Nanobody substitutions against an Actinomycetes endoribonuclease

The target is an endoribonuclease from Actinomycetes: MTNLAPASPAEARHPYSPVRSTEAGLVYISGQLGIVDGKVVDGGIVHETRQALANVRSKLASAGLELRHLVKITVYLASMDDRNAMDAIYQETLPEPLPARTCIAVAELPYKARVEFDAIAARD

The starting nanobody, numbered sequentially along its chain, is: DVQLVESGGGVVQPGGSLRLSCVASGYTSDIFVTGWYRQAPGKEREKVAHIWDDDDAEYADSAKGRFTISRDESKNTVYLQMNSLRPEDTAAYYCRAIDSRNGKPYWGQGTLVTVSS

Every structure and outcome here is computed by a predictive model, and none is measured in an experiment.

Is the binder predicted to improve with F32->L and D54->E? It appears not; modelled binding worsens greatly. The binder's F32, in CDR1, lies against the target's helical residues V46, H47, R50 and I89, while D54, in CDR2, forms a salt bridge with R50. Leucine may cover too little surface, or the longer glutamate may misplace its charge, but the mutant has no reliable pose to settle this. The starting design remains the template, meaning the best design so far, from which each mutant is made.

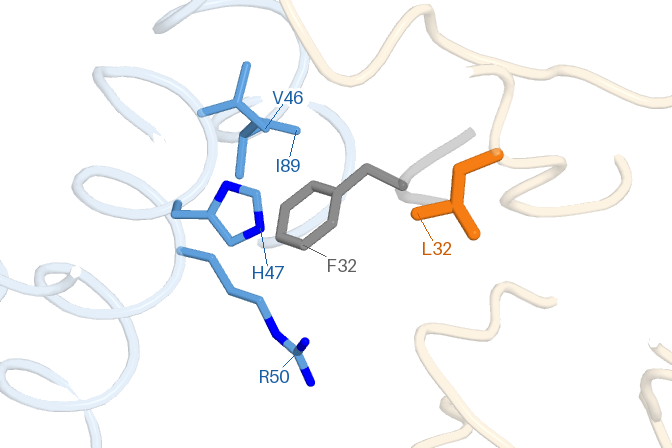
F32->L is overlaid on the earlier pose, with the old side chain gray, the new one orange, and target residues V46, H47, R50 and I89 blue. Each close-up shows one of several predicted models, with close polar atoms joined by dashes; the description keeps to bonds found in a majority of the models.

Do H50->F and G103->S push the predicted affinity up or down? Down. The binder's H50, in CDR2, hydrogen-bonds to the backbone and side chain of target E92, whereas phenylalanine can only rest against it. In CDR3, S103 settles against target A85 and I98 loses contact with E92. Framework K47 gains bonds to the target backbone at Q91 and L94, but these seem not to make up for the losses. The template stays.

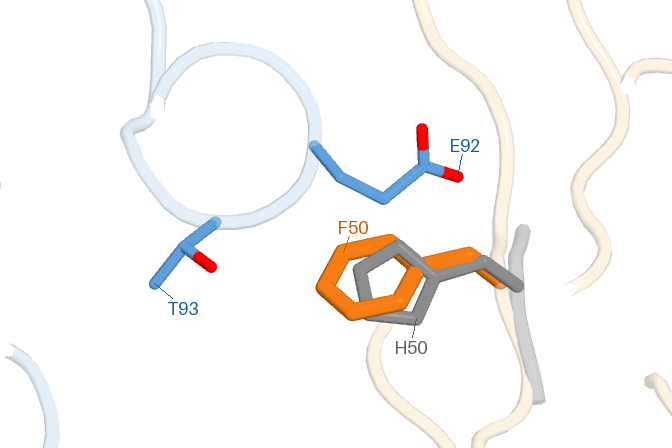
H50->F is shown beside target E92 and T93.

Is the mutant with D53->E and I98->E a gain, a loss or neutral for predicted binding? A large loss. The binder's D53 only grazes target R50, but I98 sits against target A88, I89 and E92. Glutamate at 98 would bring a negative charge to a partly hydrophobic patch beside another acid. That is a plausible cause, though the mutant cannot be placed with confidence and the substitutions are not separated. Neither is kept.

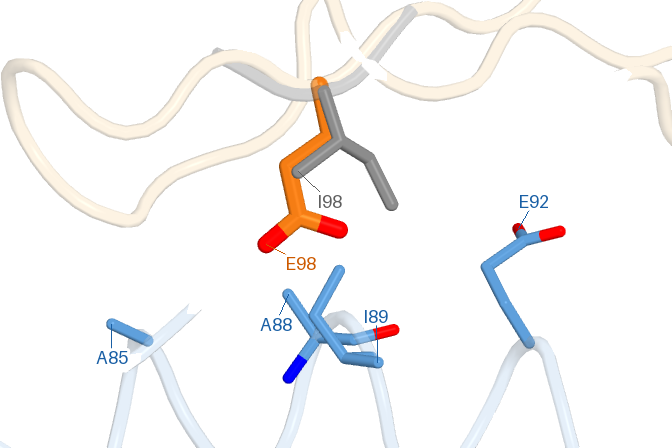
I98->E is overlaid on the earlier pose, near target A85, A88, I89 and E92.

If H50->N goes into the binder, is the modelled complex more or less stable? More stable. Asparagine keeps the hydrogen bonds to the backbone and side chain of target E92 without pressing a ring against it, and binder W52 now lies against E92. The smaller polar group probably supplies the same bonding with less crowding. This mutant becomes the template.

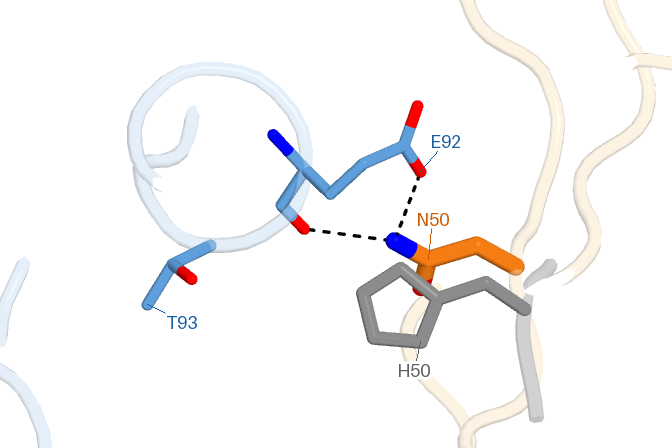
H50->N is shown beside target E92 and T93.

Is predicted binding improved by D56->E? It appears not; little changes. Either acid at this CDR2 position forms a salt bridge with target R50, so the extra length seems to add nothing here. The template keeps D56.

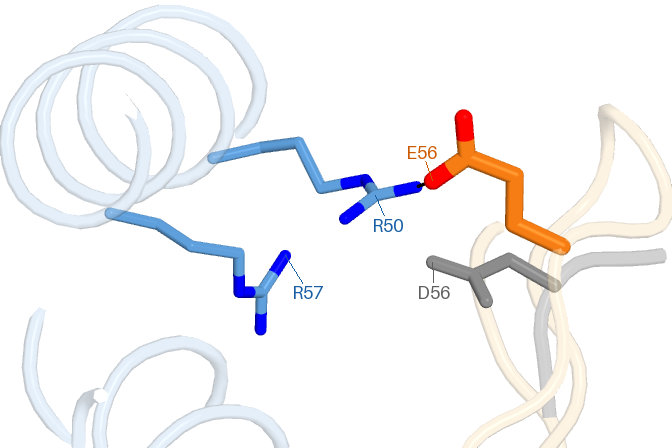
D56->E is shown with target R50 and R57.

Which way do R96->H and G103->A move the expected affinity? Up. At binder position 96, in CDR3, a salt bridge with target E92 gives way to a hydrogen bond, and binder V33 loses its contact with E92. Where G103 only brushes target V46, A85 and A88, alanine rests against A85. Its methyl group may suit that small nonpolar surface, or histidine may fit more easily near E92; neither can be credited alone. Both enter the template.

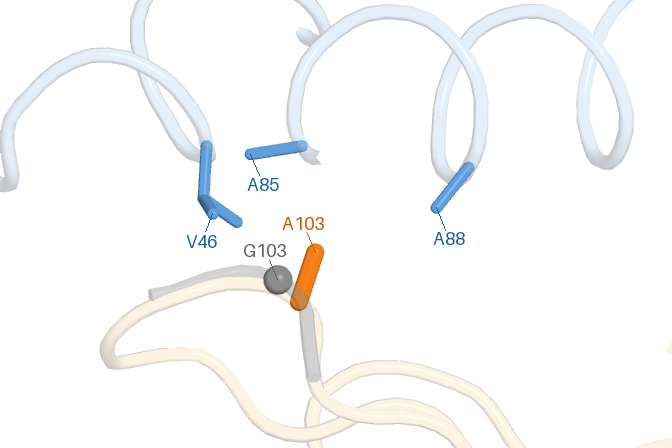
G103->A is shown with target V46, A85 and A88.

Do F32->Y and D99->N amount to a predicted gain, a loss or no change? A large loss. In the template, F32 covers target V46, H47, R50 and I89, while D99, in CDR3, hardly reaches V46. The mutant finds no dependable pose, and the contacts do not explain why. Perhaps the aspartate helps to shape its own loop. The template is unchanged.

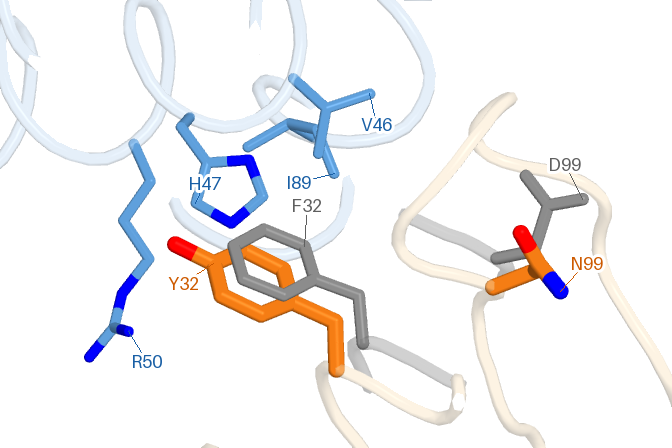
F32->Y and D99->N are shown with target V46, H47, R50 and I89.

With F32->Y and S100->D, is the complex expected to be more or less stable? About equally stable. The binder's Y32 covers the same target residues as phenylalanine, and D100, in CDR3, leans on target H47, which serine only skims. Tyrosine can evidently be accommodated, which points to D99->N as the likelier cause of the previous loss. This mutant is not carried forward.

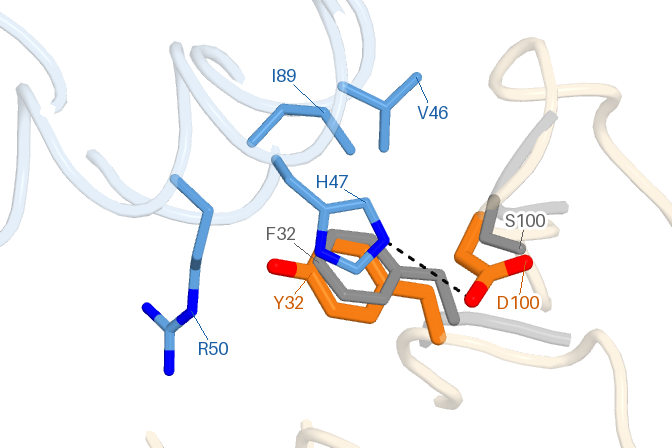
F32->Y and S100->D are shown with target V46, H47, R50 and I89.

Does pairing F32->Y with S100->K improve modelled binding? It appears not; the result is much the same. The binder's Y32 again preserves the ring's contacts, and K100 lies against target H47. Since opposite charges fare alike, charge at position 100 seems to matter little. The template stays.

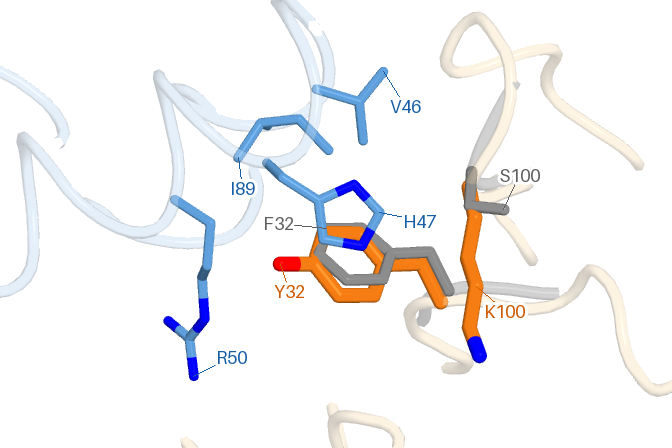
F32->Y and S100->K are shown with target V46, H47, R50 and I89.

Does S100->D alone raise or lower the computed affinity? Neither, it seems. The aspartate touches target H47 and hydrogen-bonds to it, and binder V33 regains contact with target E92. The new bond may only repay the cost of taking water away from a charged group. The substitution is not kept, but its similar result with and without F32->Y suggests that the tyrosine is roughly neutral too.

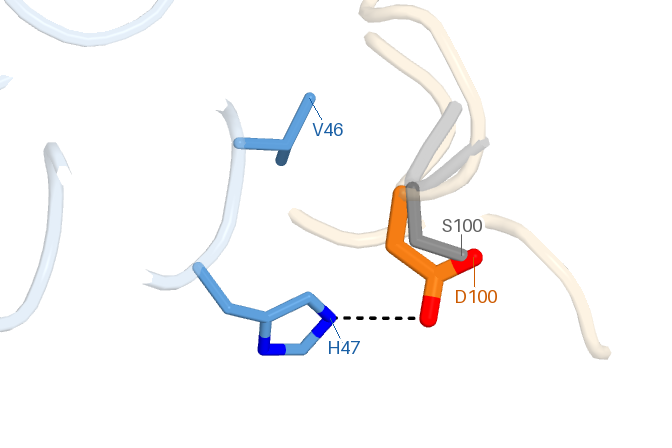
S100->D is shown beside target V46 and H47.

Is the mutant with F32->Y and E58->M a gain, a loss or neutral for modelled binding? A gain. The binder's Y32 keeps the usual ring contacts, while position 58, in CDR2, trades a salt bridge with target R57 for contact with target T93. Binder V33 also returns to E92, and K47 bonds to the backbone of target L94. Because F32->Y looks neutral, methionine is the likelier contributor, perhaps because its flexible nonpolar chain suits the threonine's methyl group. Both substitutions join the template.

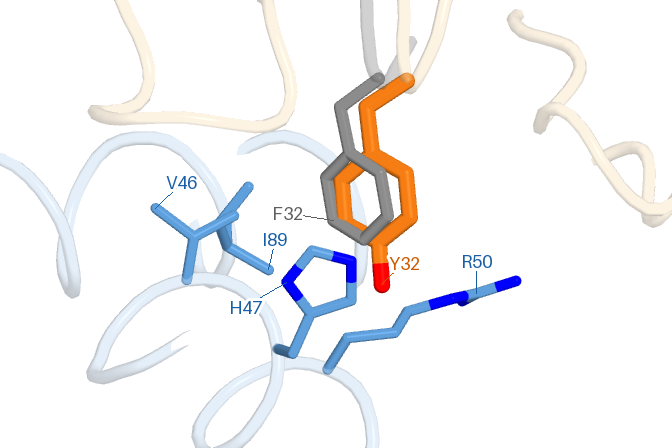
F32->Y is shown with target V46, H47, R50 and I89.

If N50->H goes into the binder, is the predicted complex more or less stable? Much less stable. The restored histidine presses against target E92 and bonds to its backbone, but lacks asparagine's hydrogen bond to the side chain. In these surroundings the ring seems too bulky to align well with the carboxylate. The template keeps N50.

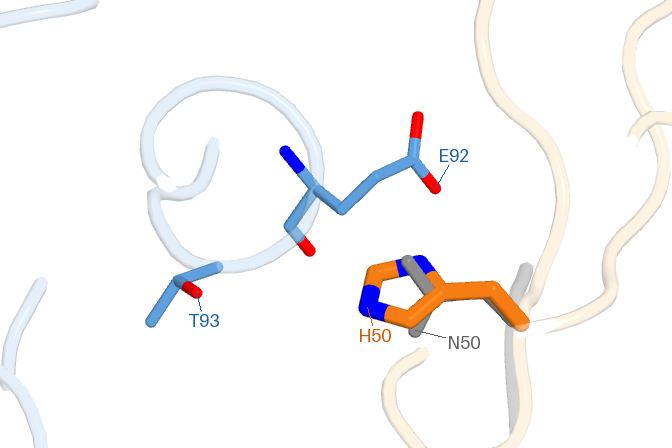
N50->H is shown beside target E92 and T93.

Is the binder expected to improve with Y32->T and I98->T? It appears not; predicted binding falls sharply. The binder's Y32 spans target V46, H47, R50 and I89, whereas T32 scarcely reaches I89. Likewise, I98 sits against target A88 and E92, whereas T98 makes only glancing contact. Threonine is probably too short to fill these spaces, though each position's share is unknown. A new contact between binder W52 and target T93 does not compensate, and the template stays.

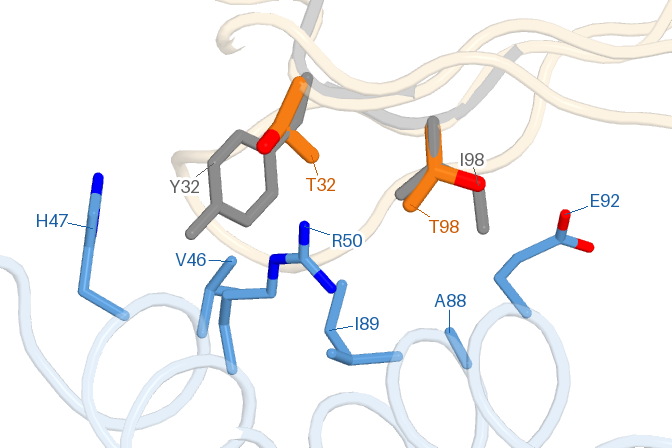
Y32->T and I98->T are shown with target V46, H47, R50, A88, I89 and E92.

Do D54->Q and R101->D send the modelled affinity up or down? Far down. Neutral glutamine gives up the salt bridge between binder D54 and target R50 and finds no lasting contact in its place. Position 101, in CDR3, only grazes target V46 before and after. The lost charge pair is the more visible explanation, although reversing a charge in CDR3 could also matter. Neither substitution is kept.

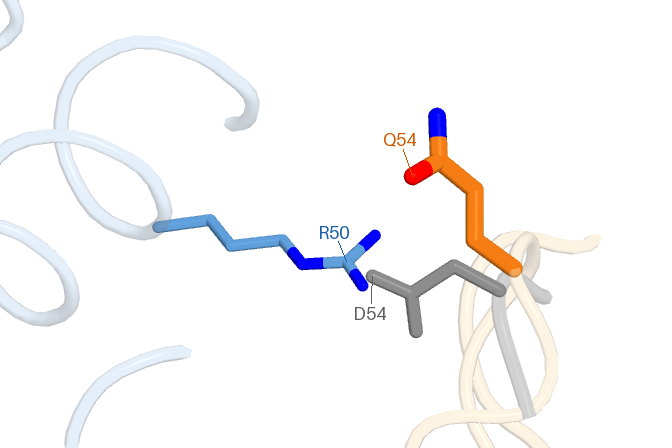
D54->Q is shown beside target R50.

For predicted binding, are N102->A and A103->P a gain, a loss or neutral? A loss. Binder position 102 gives up its faint contact with target V46 and A85, while P103 lies against V46 as well as A85. The contacts alone do not explain the decline. Proline may constrain CDR3 unfavorably, or the asparagine may help support the loop. The template is unchanged.

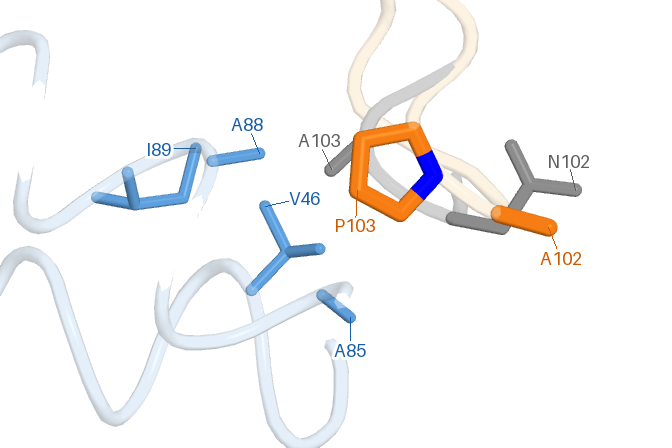
A103->P and N102->A are shown with target V46, A85, A88 and I89.

With D55->G and D56->E, is the computed complex more or less stable? More stable. Binder position 55 has no persistent target contact in either form, and position 56 makes salt bridges with target R50 and R57 as either acid, so the contacts offer no explanation. D56->E alone is neutral on an earlier template, which hints that glycine matters, perhaps by relaxing the CDR2 turn or easing repulsion among its acids. The pair may also act together. Both pass into the template.

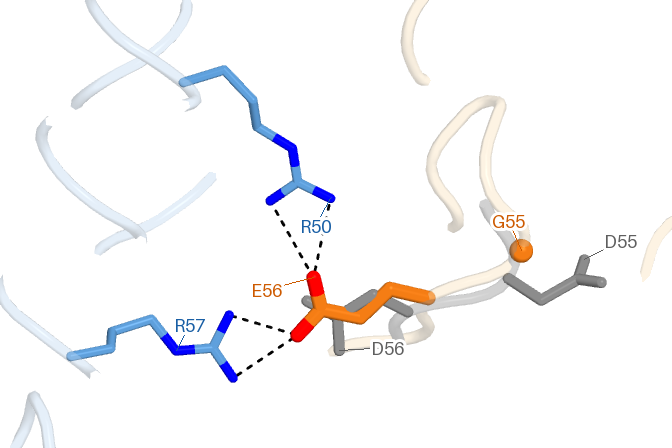
D56->E and D55->G are shown with target R50 and R57.

Is the binder predicted to improve with N50->R? It appears not; modelled binding worsens. Arginine lies against target E92 and keeps the backbone hydrogen bond, but it loses the side-chain bond and forms no salt bridge despite its complementary charge. Binder K47 also loses its bond to the E92 backbone, while gaining contact with target Q91. The long side chain probably crowds the site, and the template keeps N50.

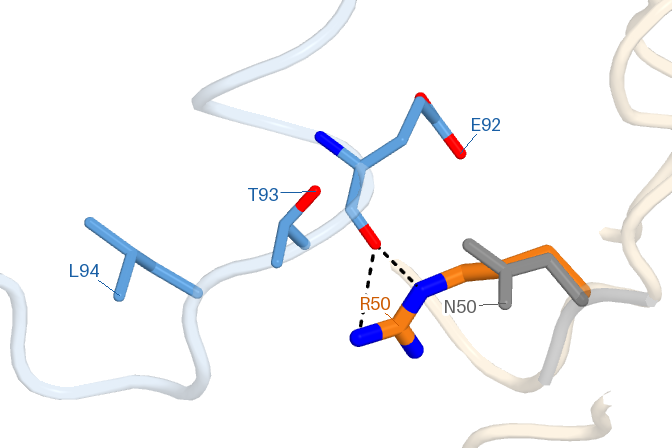
N50->R is shown with target E92, T93 and L94.

Do H96->Y and A103->L push the expected affinity up or down? Down, by a wide margin. The binder's H96 is by now only marginally in contact with target E92, whereas tyrosine rests against it and forms a hydrogen bond. L103 reaches target V46 and A88 as well as A85, and binder K64 gains a salt bridge with target E66. However, binder I98 loses contact with A88. The added contacts do not account for the result; one or both larger side chains may disturb the fit of CDR3. Neither is kept.

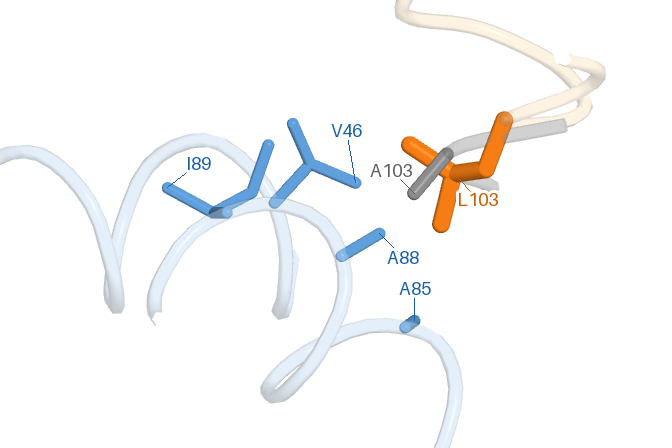
A103->L is shown with target V46, A85, A88 and I89.

The best design overall carries F32->Y, H50->N, D55->G, D56->E, E58->M, R96->H and G103->A. Its interface is modelled with confidence, and it is predicted to bind far better than the starting nanobody.

Its sequence is: DVQLVESGGGVVQPGGSLRLSCVASGYTSDIYVTGWYRQAPGKEREKVANIWDDGEAMYADSAKGRFTISRDESKNTVYLQMNSLRPEDTAAYYCHAIDSRNAKPYWGQGTLVTVSS

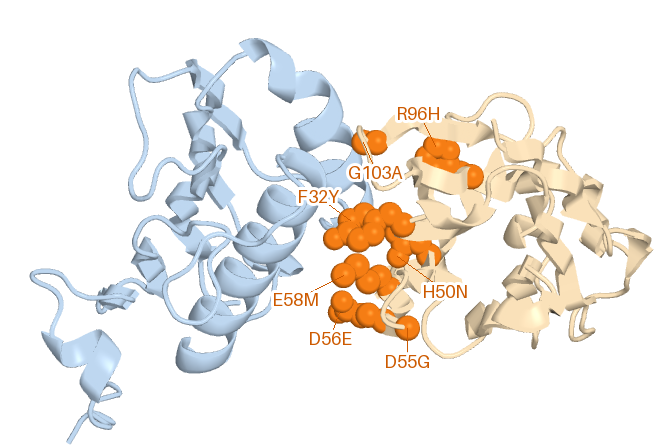
The whole final complex is shown with the target pale blue, the binder pale orange, and side chains that differ from the start as orange spheres.

The predictions favor a binder that meets target E92 with well-fitted hydrogen-bonding groups. Binder Y37 bonds to its side chain, K47 to the target backbone at Q91, E92 and L94, and N50 to both the side chain and backbone of E92. Compact asparagine at 50 is the clearest individual preference, outperforming histidine and arginine.

They also favor substantial nonpolar cover for the target's helices. This comes from an aromatic ring at binder position 32 over V46, H47, R50 and I89, from W52 against R50, I89 and E92, and from I98 against A88 and E92. Methionine at 58 against target T93 and alanine at 103 against target A85 appear suitable, although each arrives with another substitution. Acids at binder positions 54 and 56 complement target R50, with 56 also reaching R57, and glycine between them may help.

Changes to avoid, mostly on the evidence of paired substitutions, are shrinking binder positions 32 and 98, putting a charge at 98, replacing D54 or D99, and placing a bulky or rigid residue at 103. Neither charge at position 100 offers a predicted benefit. Across this surface, the predictions favor side chains that fit alongside their neighbors over those that simply add contacts.